# Designing a minibinder against the CRM domain of At3g25440

A tyrosine projects from a helix near the start of the target, offering a partner both an aromatic ring to lean on and a hydroxyl for hydrogen bonding. The target is the CRM domain of At3g25440, an uncharacterized chloroplast protein from Arabidopsis thaliana, and its partner here is a helical minibinder of 67 residues. Every structure and every effect on binding described below comes from computation, not experiment.

Target sequence: EILTPEEHFYYLKMGLKCKNYVPVGRRGIYQGVILNMHLHWKKHQTLQVVIKTFTPDEVKEIAVELARLTGGIVLDVHEGNTIIMYRGKNYVQPPTEI

Starting binder: SRRAERIRFLRFIARRNPRARRAIERLIERVKRGEITGDEAIEAIFDIGEKYGVDFTDSISDFLDSQ

A model of the two together, with the target as the first chain:
């Protein structure tokens, strides 16, 4: 859960270049967002969460909440609206309800 | 040095990924000649991966574990 400076550097560069993303709209964080994030992390170590319609302070709060809800690591909040996240070294896909 | 570490990283990645090896070796030469920085070269490998259909994720993780 704690990254070394080198791990942070290389995973951040990976996340900044990755093409996979999850949008977060006016509804904010709901179960569909969380499911979509885990679907991406099934095959990718990093993810961009793109947040439109929220203030920069709210984006910071959303980043903290996403880390708590998913177990992921926030690498950076890029340009005030894009959260660069890493799934973690020991990531396990959560079970589906059914 | 930082430049030397970046070249070591690039060599590690090239050795493990034959399809991208020649392109990464060209990138290493540009770093050695001072045409780009090591950090710029690290960012360029992701463009190389897309071009040659190579995912470097496992190789990057292996490099970090070998430190």
């Amino acid at each position: 859960e704690i990254l070394t400076p080198e791990e942070h550097f290389y995973y951040l560069k990976m996340g900044l270049k990755c093409k996979n993303y999850v949008p977060v709209g006016r509804r904010g964080i709901y179960q569909g967002v969380i499911l979509n994030m885990h679907l991406h992390w099934k095959k990718h170590q990093t993810l961009q969460v793109v947040i439109k319609t929220f203030t920069p302070d709210e984006v910071k709060e959303i980043a903290v909440e996403l880390a708590r809800l998913t177990g992921g690591i926030v690498l950076d909040v890029h340009e005030g609206n894009t959260i660069i996240m890493y799934r973690g070294k020991n990531y396990v896909q959560p079970p589906t309800e059914i | 040095s930082r430049r030397a570490e970046r070249i070591r990283f690039l060599r590690f990645i090239a050795r493990r990924n034959p399809r991208a090896r020649r392109a990464i070796e060209r990138l290493i030469e540009r770093v050695k000649r001072g045409e780009i920085t090591g950090d710029e070269a690290i960012e360029a490998i992701f463009d190389i991966g897309e071009k040659y259909g190579v995912d470097f994720t496992d190789s990057i993780s292996d490099f970090l574990d070998s430190q």

In the starting model, that tyrosine, target Tyr10, is surrounded by binder Glu5, Arg6 and Phe9 from helix 1, Ile42 from helix 3 and Leu64 from helix 4. Farther along, binder Phe46 lies across target Lys13, Met14 and Lys17. Each round makes one or more swaps in the parent, meaning the best design so far.

1. As far as predicted binding goes, D65E is about neutral. Binder Asp65, in helix 4, forms a salt bridge with target Lys89. The longer glutamate appears in a different pose, hydrogen bonding to target Tyr21 and resting against Pro23. The new arrangement offers no clear advantage, so the starting design remains the parent.

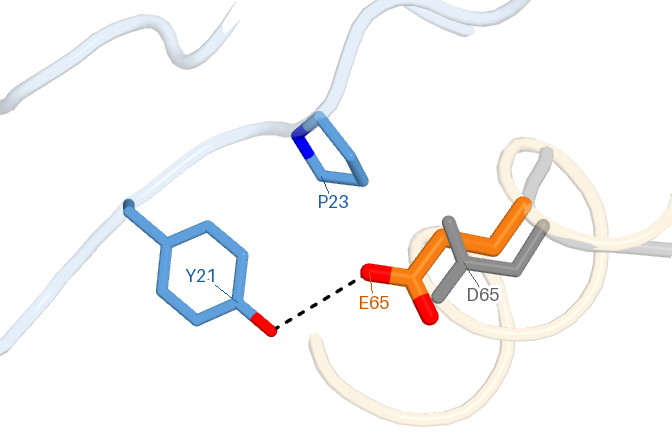
D65E near target Tyr21 and Pro23, with the old binder laid onto the new pose; the old side chain is gray, the new one orange and the target residues blue. Dashes in these pictures mark polar contacts in a single prediction; the description keeps to bonds found in a majority of the models.

2. The helix 4 swap S61G probably weakens predicted binding. Binder Ser61 hydrogen bonds to target Tyr11 and Gln45, whereas the glycine variant cannot be placed reliably. Glycine lacks the hydroxyl and tends to loosen helices, and either effect could contribute. Serine stays.

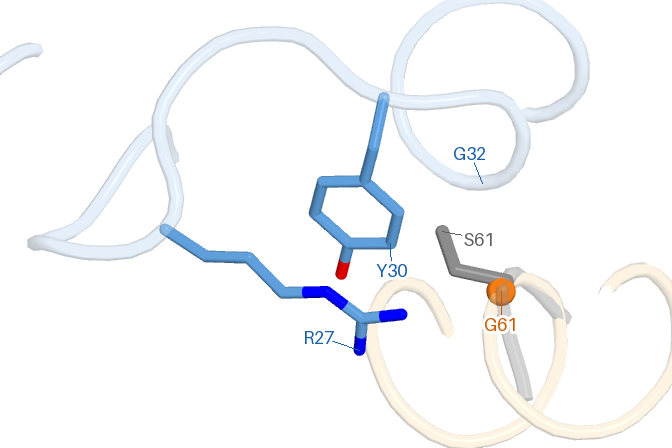
S61G with target Arg27, Tyr30 and Gly32, the old binder overlaid on the new pose.

3. The F63Y change is predicted to help binding greatly. Binder Phe63, in helix 4, only grazes target Tyr10, but tyrosine settles against it. Binder Glu5 also gains packing on that ring, and the backbone of binder Thr57 gains a hydrogen bond to target Gln45. The added hydroxyl may favor a snugger fit overall, although no bond of its own is evident. This variant becomes the parent.

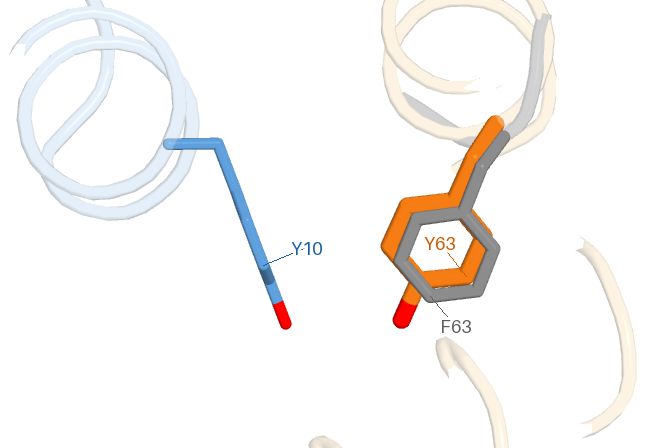
F63Y beside target Tyr10.

4. Swapping in L64R is expected to leave a far weaker binder. Binder Leu64, in helix 4, nestles among target Glu6, Glu7, Tyr10 and Tyr11; with arginine, no dependable pose emerges. In this parent, a long charged side chain seems a poor substitute for compact hydrophobic packing. The swap is dropped.

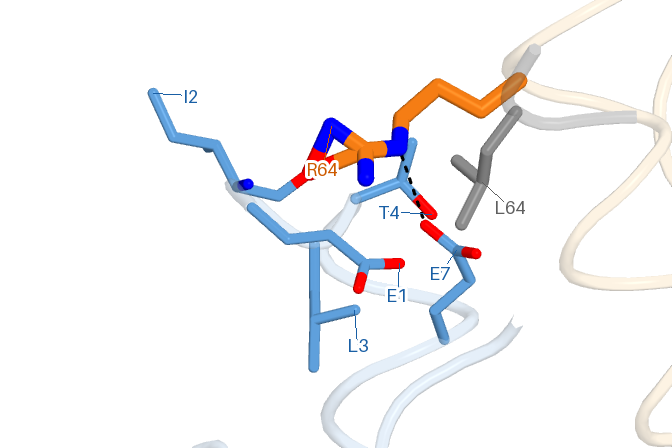
L64R with target Glu1 through Thr4 and Glu7, the old binder overlaid on the new pose.

5. With I60V + L64R, predicted affinity probably falls. The pose shifts, and binder position 60, in helix 4, trades target Met14 for Glu7, Tyr10 and Tyr11. Binder Arg64 leaves the tyrosines that leucine touched and forms salt bridges with target Glu1 and Glu7. Meanwhile, binder Glu5 loses its hold on target Tyr10, and binder Arg6 leaves target Phe9. The gains apparently fail to cover the losses, and the parent stands.

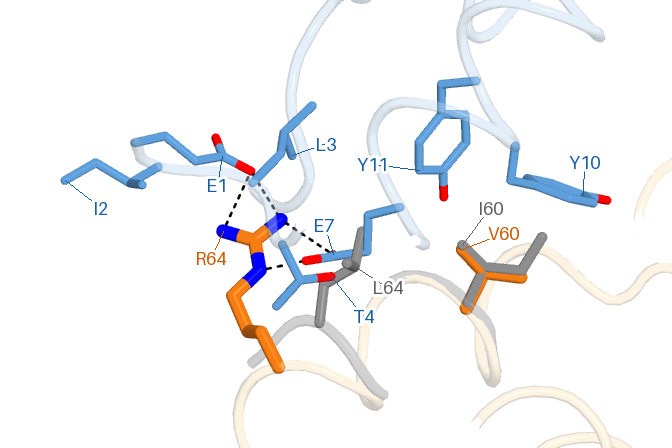
I60V + L64R near target Glu1, Glu7, Tyr10 and Tyr11, the old binder overlaid on the new pose.

6. For modelled binding, S61L is highly detrimental. Leucine still touches target Tyr11 and Gln45, but its side chain cannot make the hydrogen bonds of binder Ser61. Hydrogen bonds from binder Arg6 to target Tyr10 and from the binder Thr57 backbone to target Gln45 also vanish. Together with the glycine result, this suggests that the position needs a small polar group. Serine is retained.

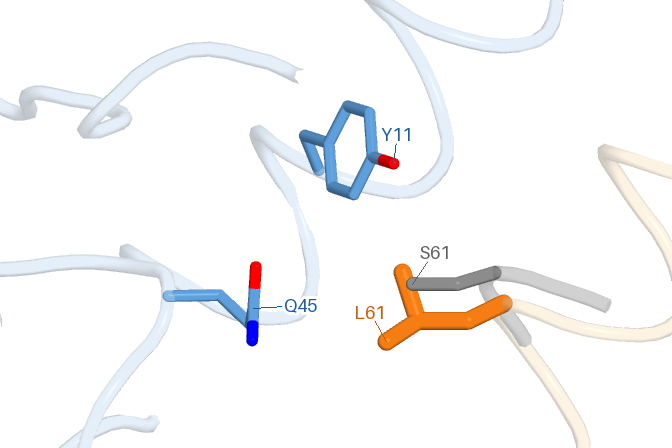
S61L beside target Tyr11 and Gln45.

7. The helix 3 pair F46Y + D47E sharply weakens predicted binding. Binder Phe46 covers target Lys13, Met14 and Lys17, while binder Asp47 scarcely reaches the last of these. The variant has no trustworthy pose. A hydroxyl may be unwelcome where the ring packs, but the effects of the two swaps cannot be separated. Neither is kept.

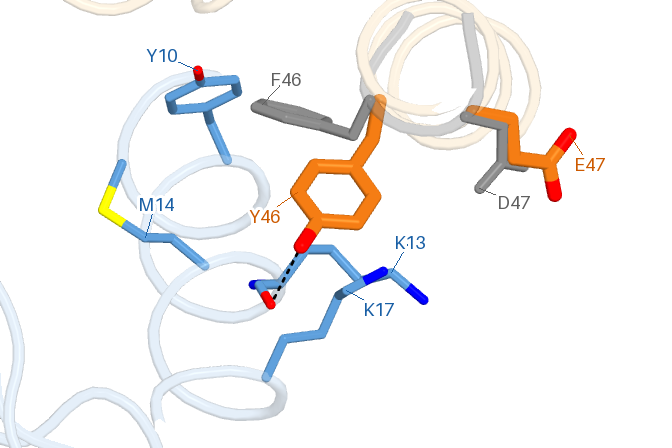
F46Y + D47E with target Tyr10, Lys13, Met14 and Lys17, the old binder overlaid on the new pose.

8. The E5S + L64R change helps predicted binding. Binder Glu5 contacts target Tyr10 but sits near the like charge of target Glu6; serine hydrogen bonds to that glutamate instead. The pose shifts, drawing binder Arg6 and Phe9 away from target Tyr10 and onto Glu6. Binder Arg64 forms salt bridges with target Glu1 and Glu7 and touches Lys89. Because L64R alone fares badly in the same parent, E5S makes the difference, plausibly by relieving repulsion so that the shifted pose is favorable. Both swaps enter the new parent.

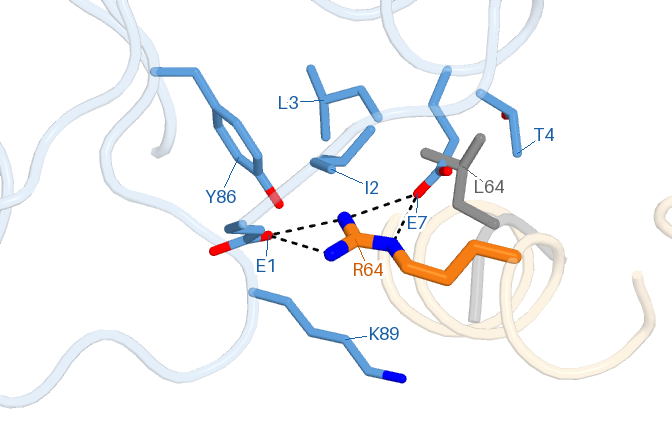
L64R near target Glu1, Glu7, Tyr86 and Lys89, the old binder overlaid on the new pose.

9. Swapping in E43Q + D65Y is predicted to give a much weaker binder. Binder Glu43, in helix 3, now pairs with target Lys17, and binder Asp65 with target Lys89. Their replacements merely pack, glutamine against target Phe9 and Lys13, and tyrosine against target Lys89. Lost charge pairing is a likely cause, even though binder Asp47 picks up salt bridges to target Lys13 and Lys17. Neither swap can be blamed alone, and both are discarded.

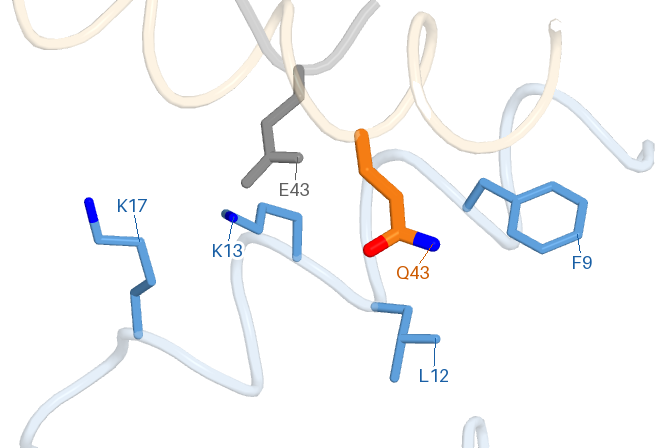
E43Q among target Phe9, Leu12, Lys13 and Lys17.

10. With E43D, computed affinity falls. Aspartate keeps the charge of binder Glu43 but is one methylene shorter. Where glutamate lies along target Lys13 and bridges to Lys17, aspartate only brushes these lysines and target Phe9. Reach therefore appears to matter, and the parent keeps glutamate.

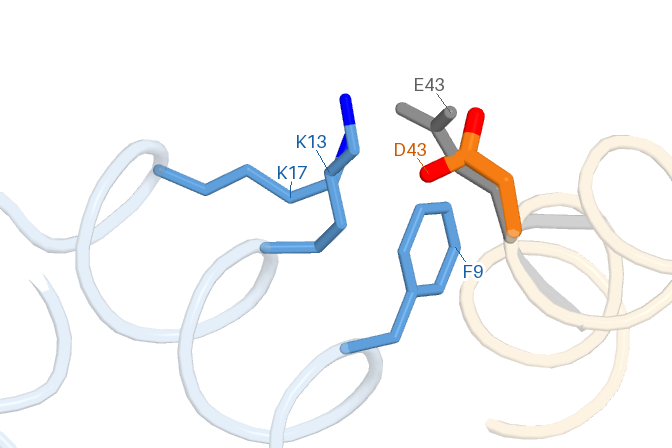
E43D near target Phe9, Lys13 and Lys17.

11. As far as predicted binding goes, I60V is beneficial. In the current pose, binder Ile60 rests on target Tyr10 and Tyr11. The smaller valine keeps those contacts and adds target Glu7, perhaps because it lets helix 4 sit closer. Its showing in round 5 is no contradiction, since there it arrives together with Arg64 in a binder that still has Glu5. Val60 joins the parent.

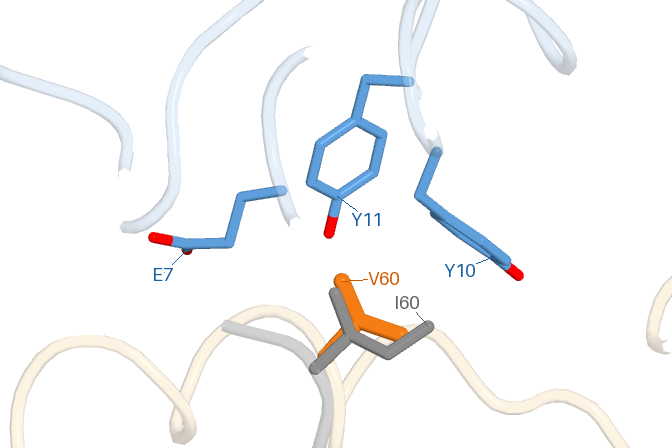
I60V against target Glu7, Tyr10 and Tyr11.

12. The helix 3 pair E43D + I45L weakens modelled binding. Binder Asp43 touches target Lys13 but lacks the glutamate's salt bridge to Lys17, while binder Leu45 meets target Tyr10 as isoleucine does. Round 10 suggests that the shortened acid is enough to explain the decline, though the effect of leucine alone is unknown. The parent is unchanged.

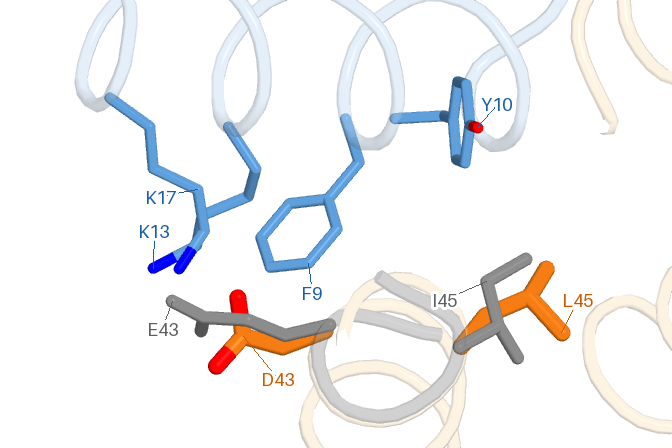
E43D + I45L with target Phe9, Tyr10, Lys13 and Lys17.

13. The R64P change is predicted to hurt binding. Proline makes no lasting contact with the target, giving up the salt bridges from binder Arg64 to target Glu1 and Glu7. Binder Ser61 also loses target Lys89. Besides removing the charge, proline may distort helix 4, since it has no backbone amide hydrogen to donate. Arginine stays.

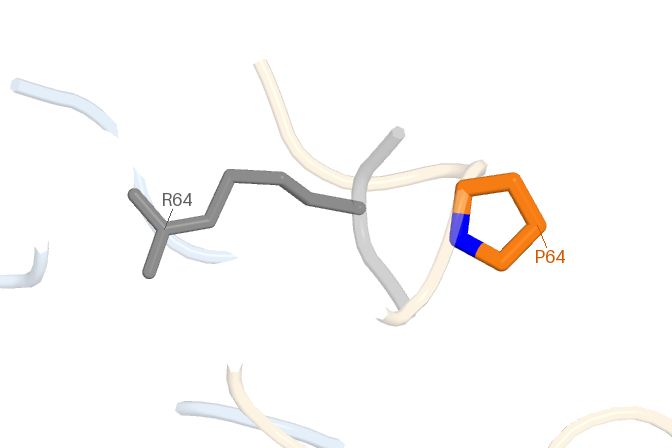
R64P with the old binder overlaid on the new pose and no target residue near enough to draw.

14. Swapping in Y63R is expected to leave a far weaker binder. In this parent, binder Tyr63 lies against target Thr4 and Glu6. Arginine replaces that packing with a salt bridge to the same glutamate, while binder Asp62 loses its bridge to target Lys89. An attractive charge seems to be poor compensation for the fit of the tyrosine, which is retained.

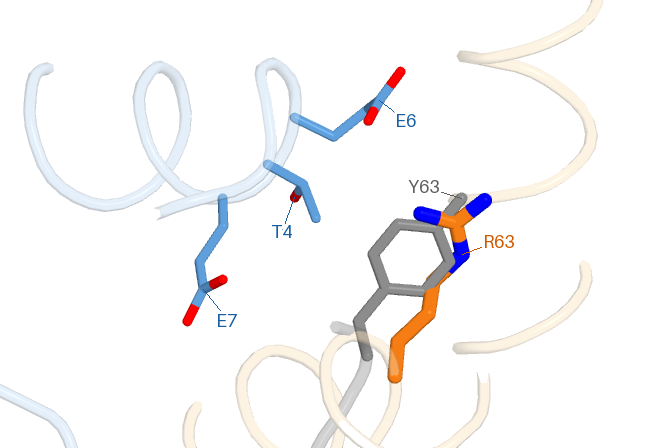
Y63R beside target Thr4, Glu6 and Glu7.

15. With I42A, predicted affinity stays about where it was. Binder Ile42, in helix 3, touches target Phe9 and Tyr10, whereas alanine reaches only the phenylalanine. Helix 1 may compensate: binder Phe9 gains contact with target Tyr10, and binder Arg8 takes over from Arg6 in pairing with target Glu6. With no clear gain, the parent keeps isoleucine.

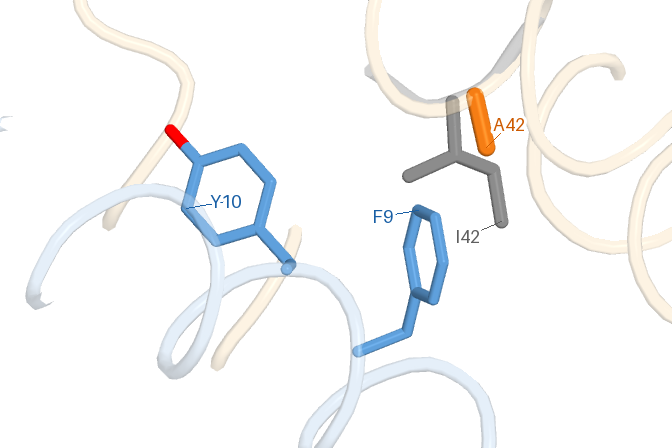
I42A next to target Phe9 and Tyr10.

16. For computed binding, F46L is severely detrimental. Binder Phe46 spans target Tyr10, Lys13, Met14 and Lys17, and the leucine variant finds no convincing pose. A broad, flat ring probably covers the methionine and the hydrocarbon stems of the lysines in a way that a branched side chain cannot. Phenylalanine remains.

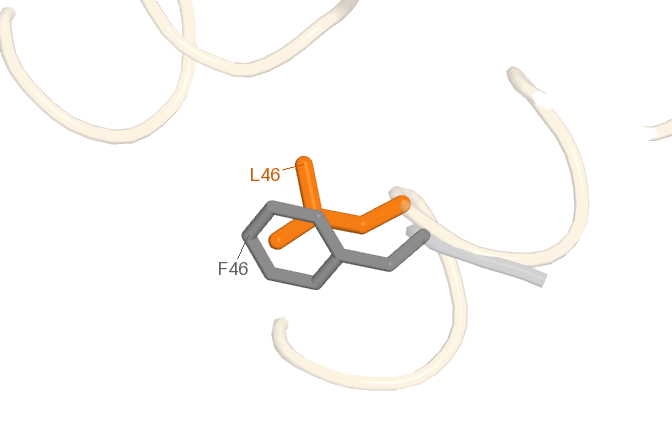
F46L with the old binder overlaid on the new pose; no target residue lies close enough to show.

17. The pair F9Y + D39Y, in binder helices 1 and 3, greatly weakens predicted binding. Each tyrosine keeps its predecessor's partner, target Glu6 for position 9 and target Phe9 for position 39, so the local contacts explain little. Elsewhere, binder Ser5 and Arg6 lose their polar links to target Glu6, and binder Ile42 leaves target Tyr10. These losses may outweigh new salt bridges from binder Asp47 and Glu50 to the target's lysines. Neither swap is carried forward.

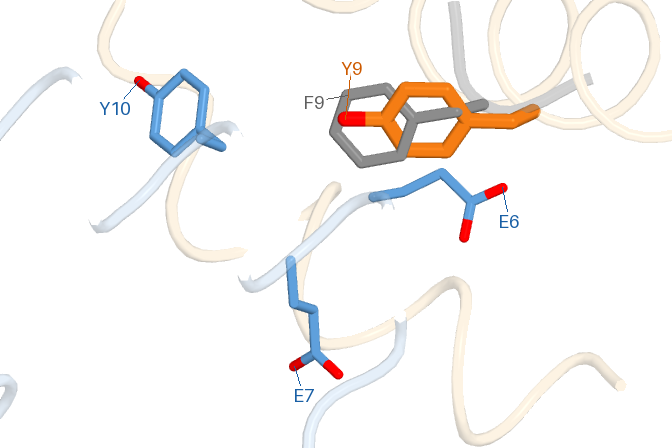
F9Y near target Glu6, Glu7 and Tyr10.

18. The T57P change slightly hurts modelled binding. Binder Thr57, in helix 4, leans on target Gln45; proline instead meets target Tyr10 and Met14, with a backbone hydrogen bond to Tyr11. Binder Ser61 now bonds to target Tyr11 through its backbone in place of its side chain, and binder Glu43 loses its bridge to target Lys17. The exchange appears to carry a small net cost, so threonine stays.

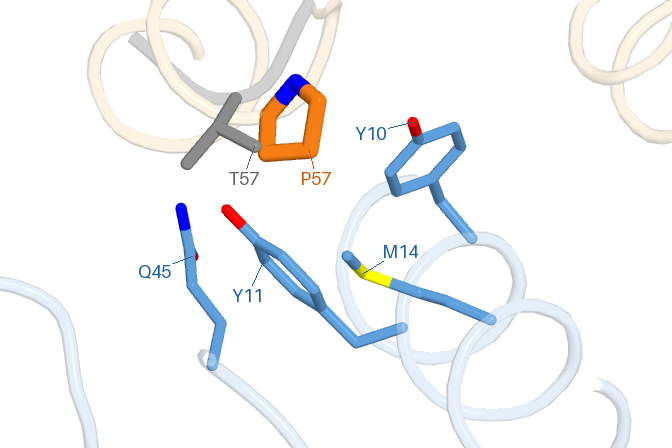
T57P among target Tyr10, Tyr11, Met14 and Gln45.

19. Swapping in T57S is predicted to leave about as good a binder. Serine gives up the packing of binder Thr57 on target Gln45 and gains a backbone hydrogen bond to target Tyr11, while binder Ile42 loses touch with target Tyr10. The threonine methyl seems dispensable, but removing it brings no advantage, and the parent stands.

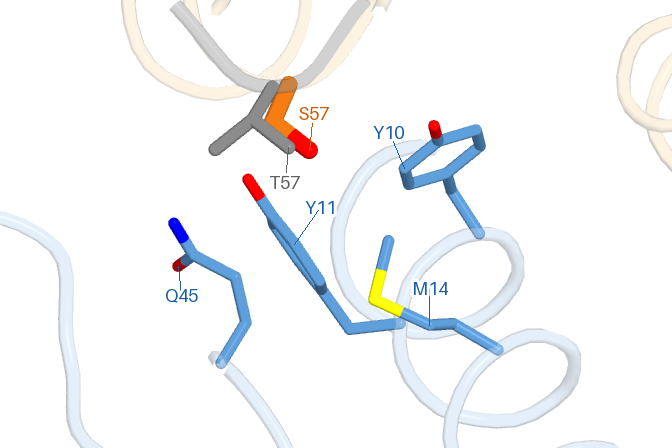
T57S among target Tyr10, Tyr11, Met14 and Gln45.

The best design overall is the one from round 11. It carries E5S + I60V + F63Y + L64R, has a confidently modelled interface, and is predicted to bind far better than the start.

Final binder: SRRASRIRFLRFIARRNPRARRAIERLIERVKRGEITGDEAIEAIFDIGEKYGVDFTDSVSDYRDSQ

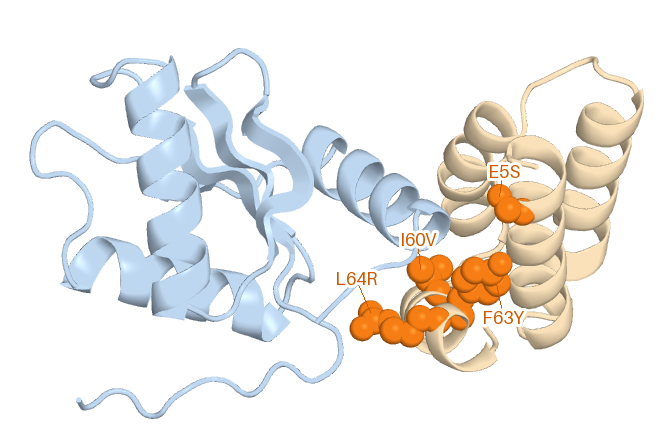
The whole final complex, with the target pale blue, the binder pale orange and the side chains that differ from the start as orange spheres.

Against this target, the predictions favor a closely fitted core of aromatic and hydrophobic side chains. Binder position 46 does best with phenylalanine, spread over target Tyr10, Lys13, Met14 and Lys17. Position 60 favors a compact valine against target Glu7, Tyr10 and Tyr11. Position 63 strongly favors tyrosine over phenylalanine or arginine, and in the final pose its ring rests by target Thr4 and Glu6.

Around that core, they favor polar groups of suitable charge and length. Binder position 43 calls for glutamate, long enough to reach target Lys17, and position 61 for a small hydroxyl to meet target Tyr11. Arginine at binder position 64 complements target Glu1 and Glu7, but is favored only in designs where serine replaces the acid at binder position 5, beside target Glu6. Binder Asp62 and Asp65 complete the rim by pairing with target Lys89.

Binder positions 42 and 57 tolerate smaller side chains. The predictions argue against proline in helix 4, especially at position 64, against leucine and probably glycine at 61, and against shortening the acid at 43. They also strongly disfavor giving up the ring at 46 or 63, even when, as at 63, a salt bridge comes in exchange.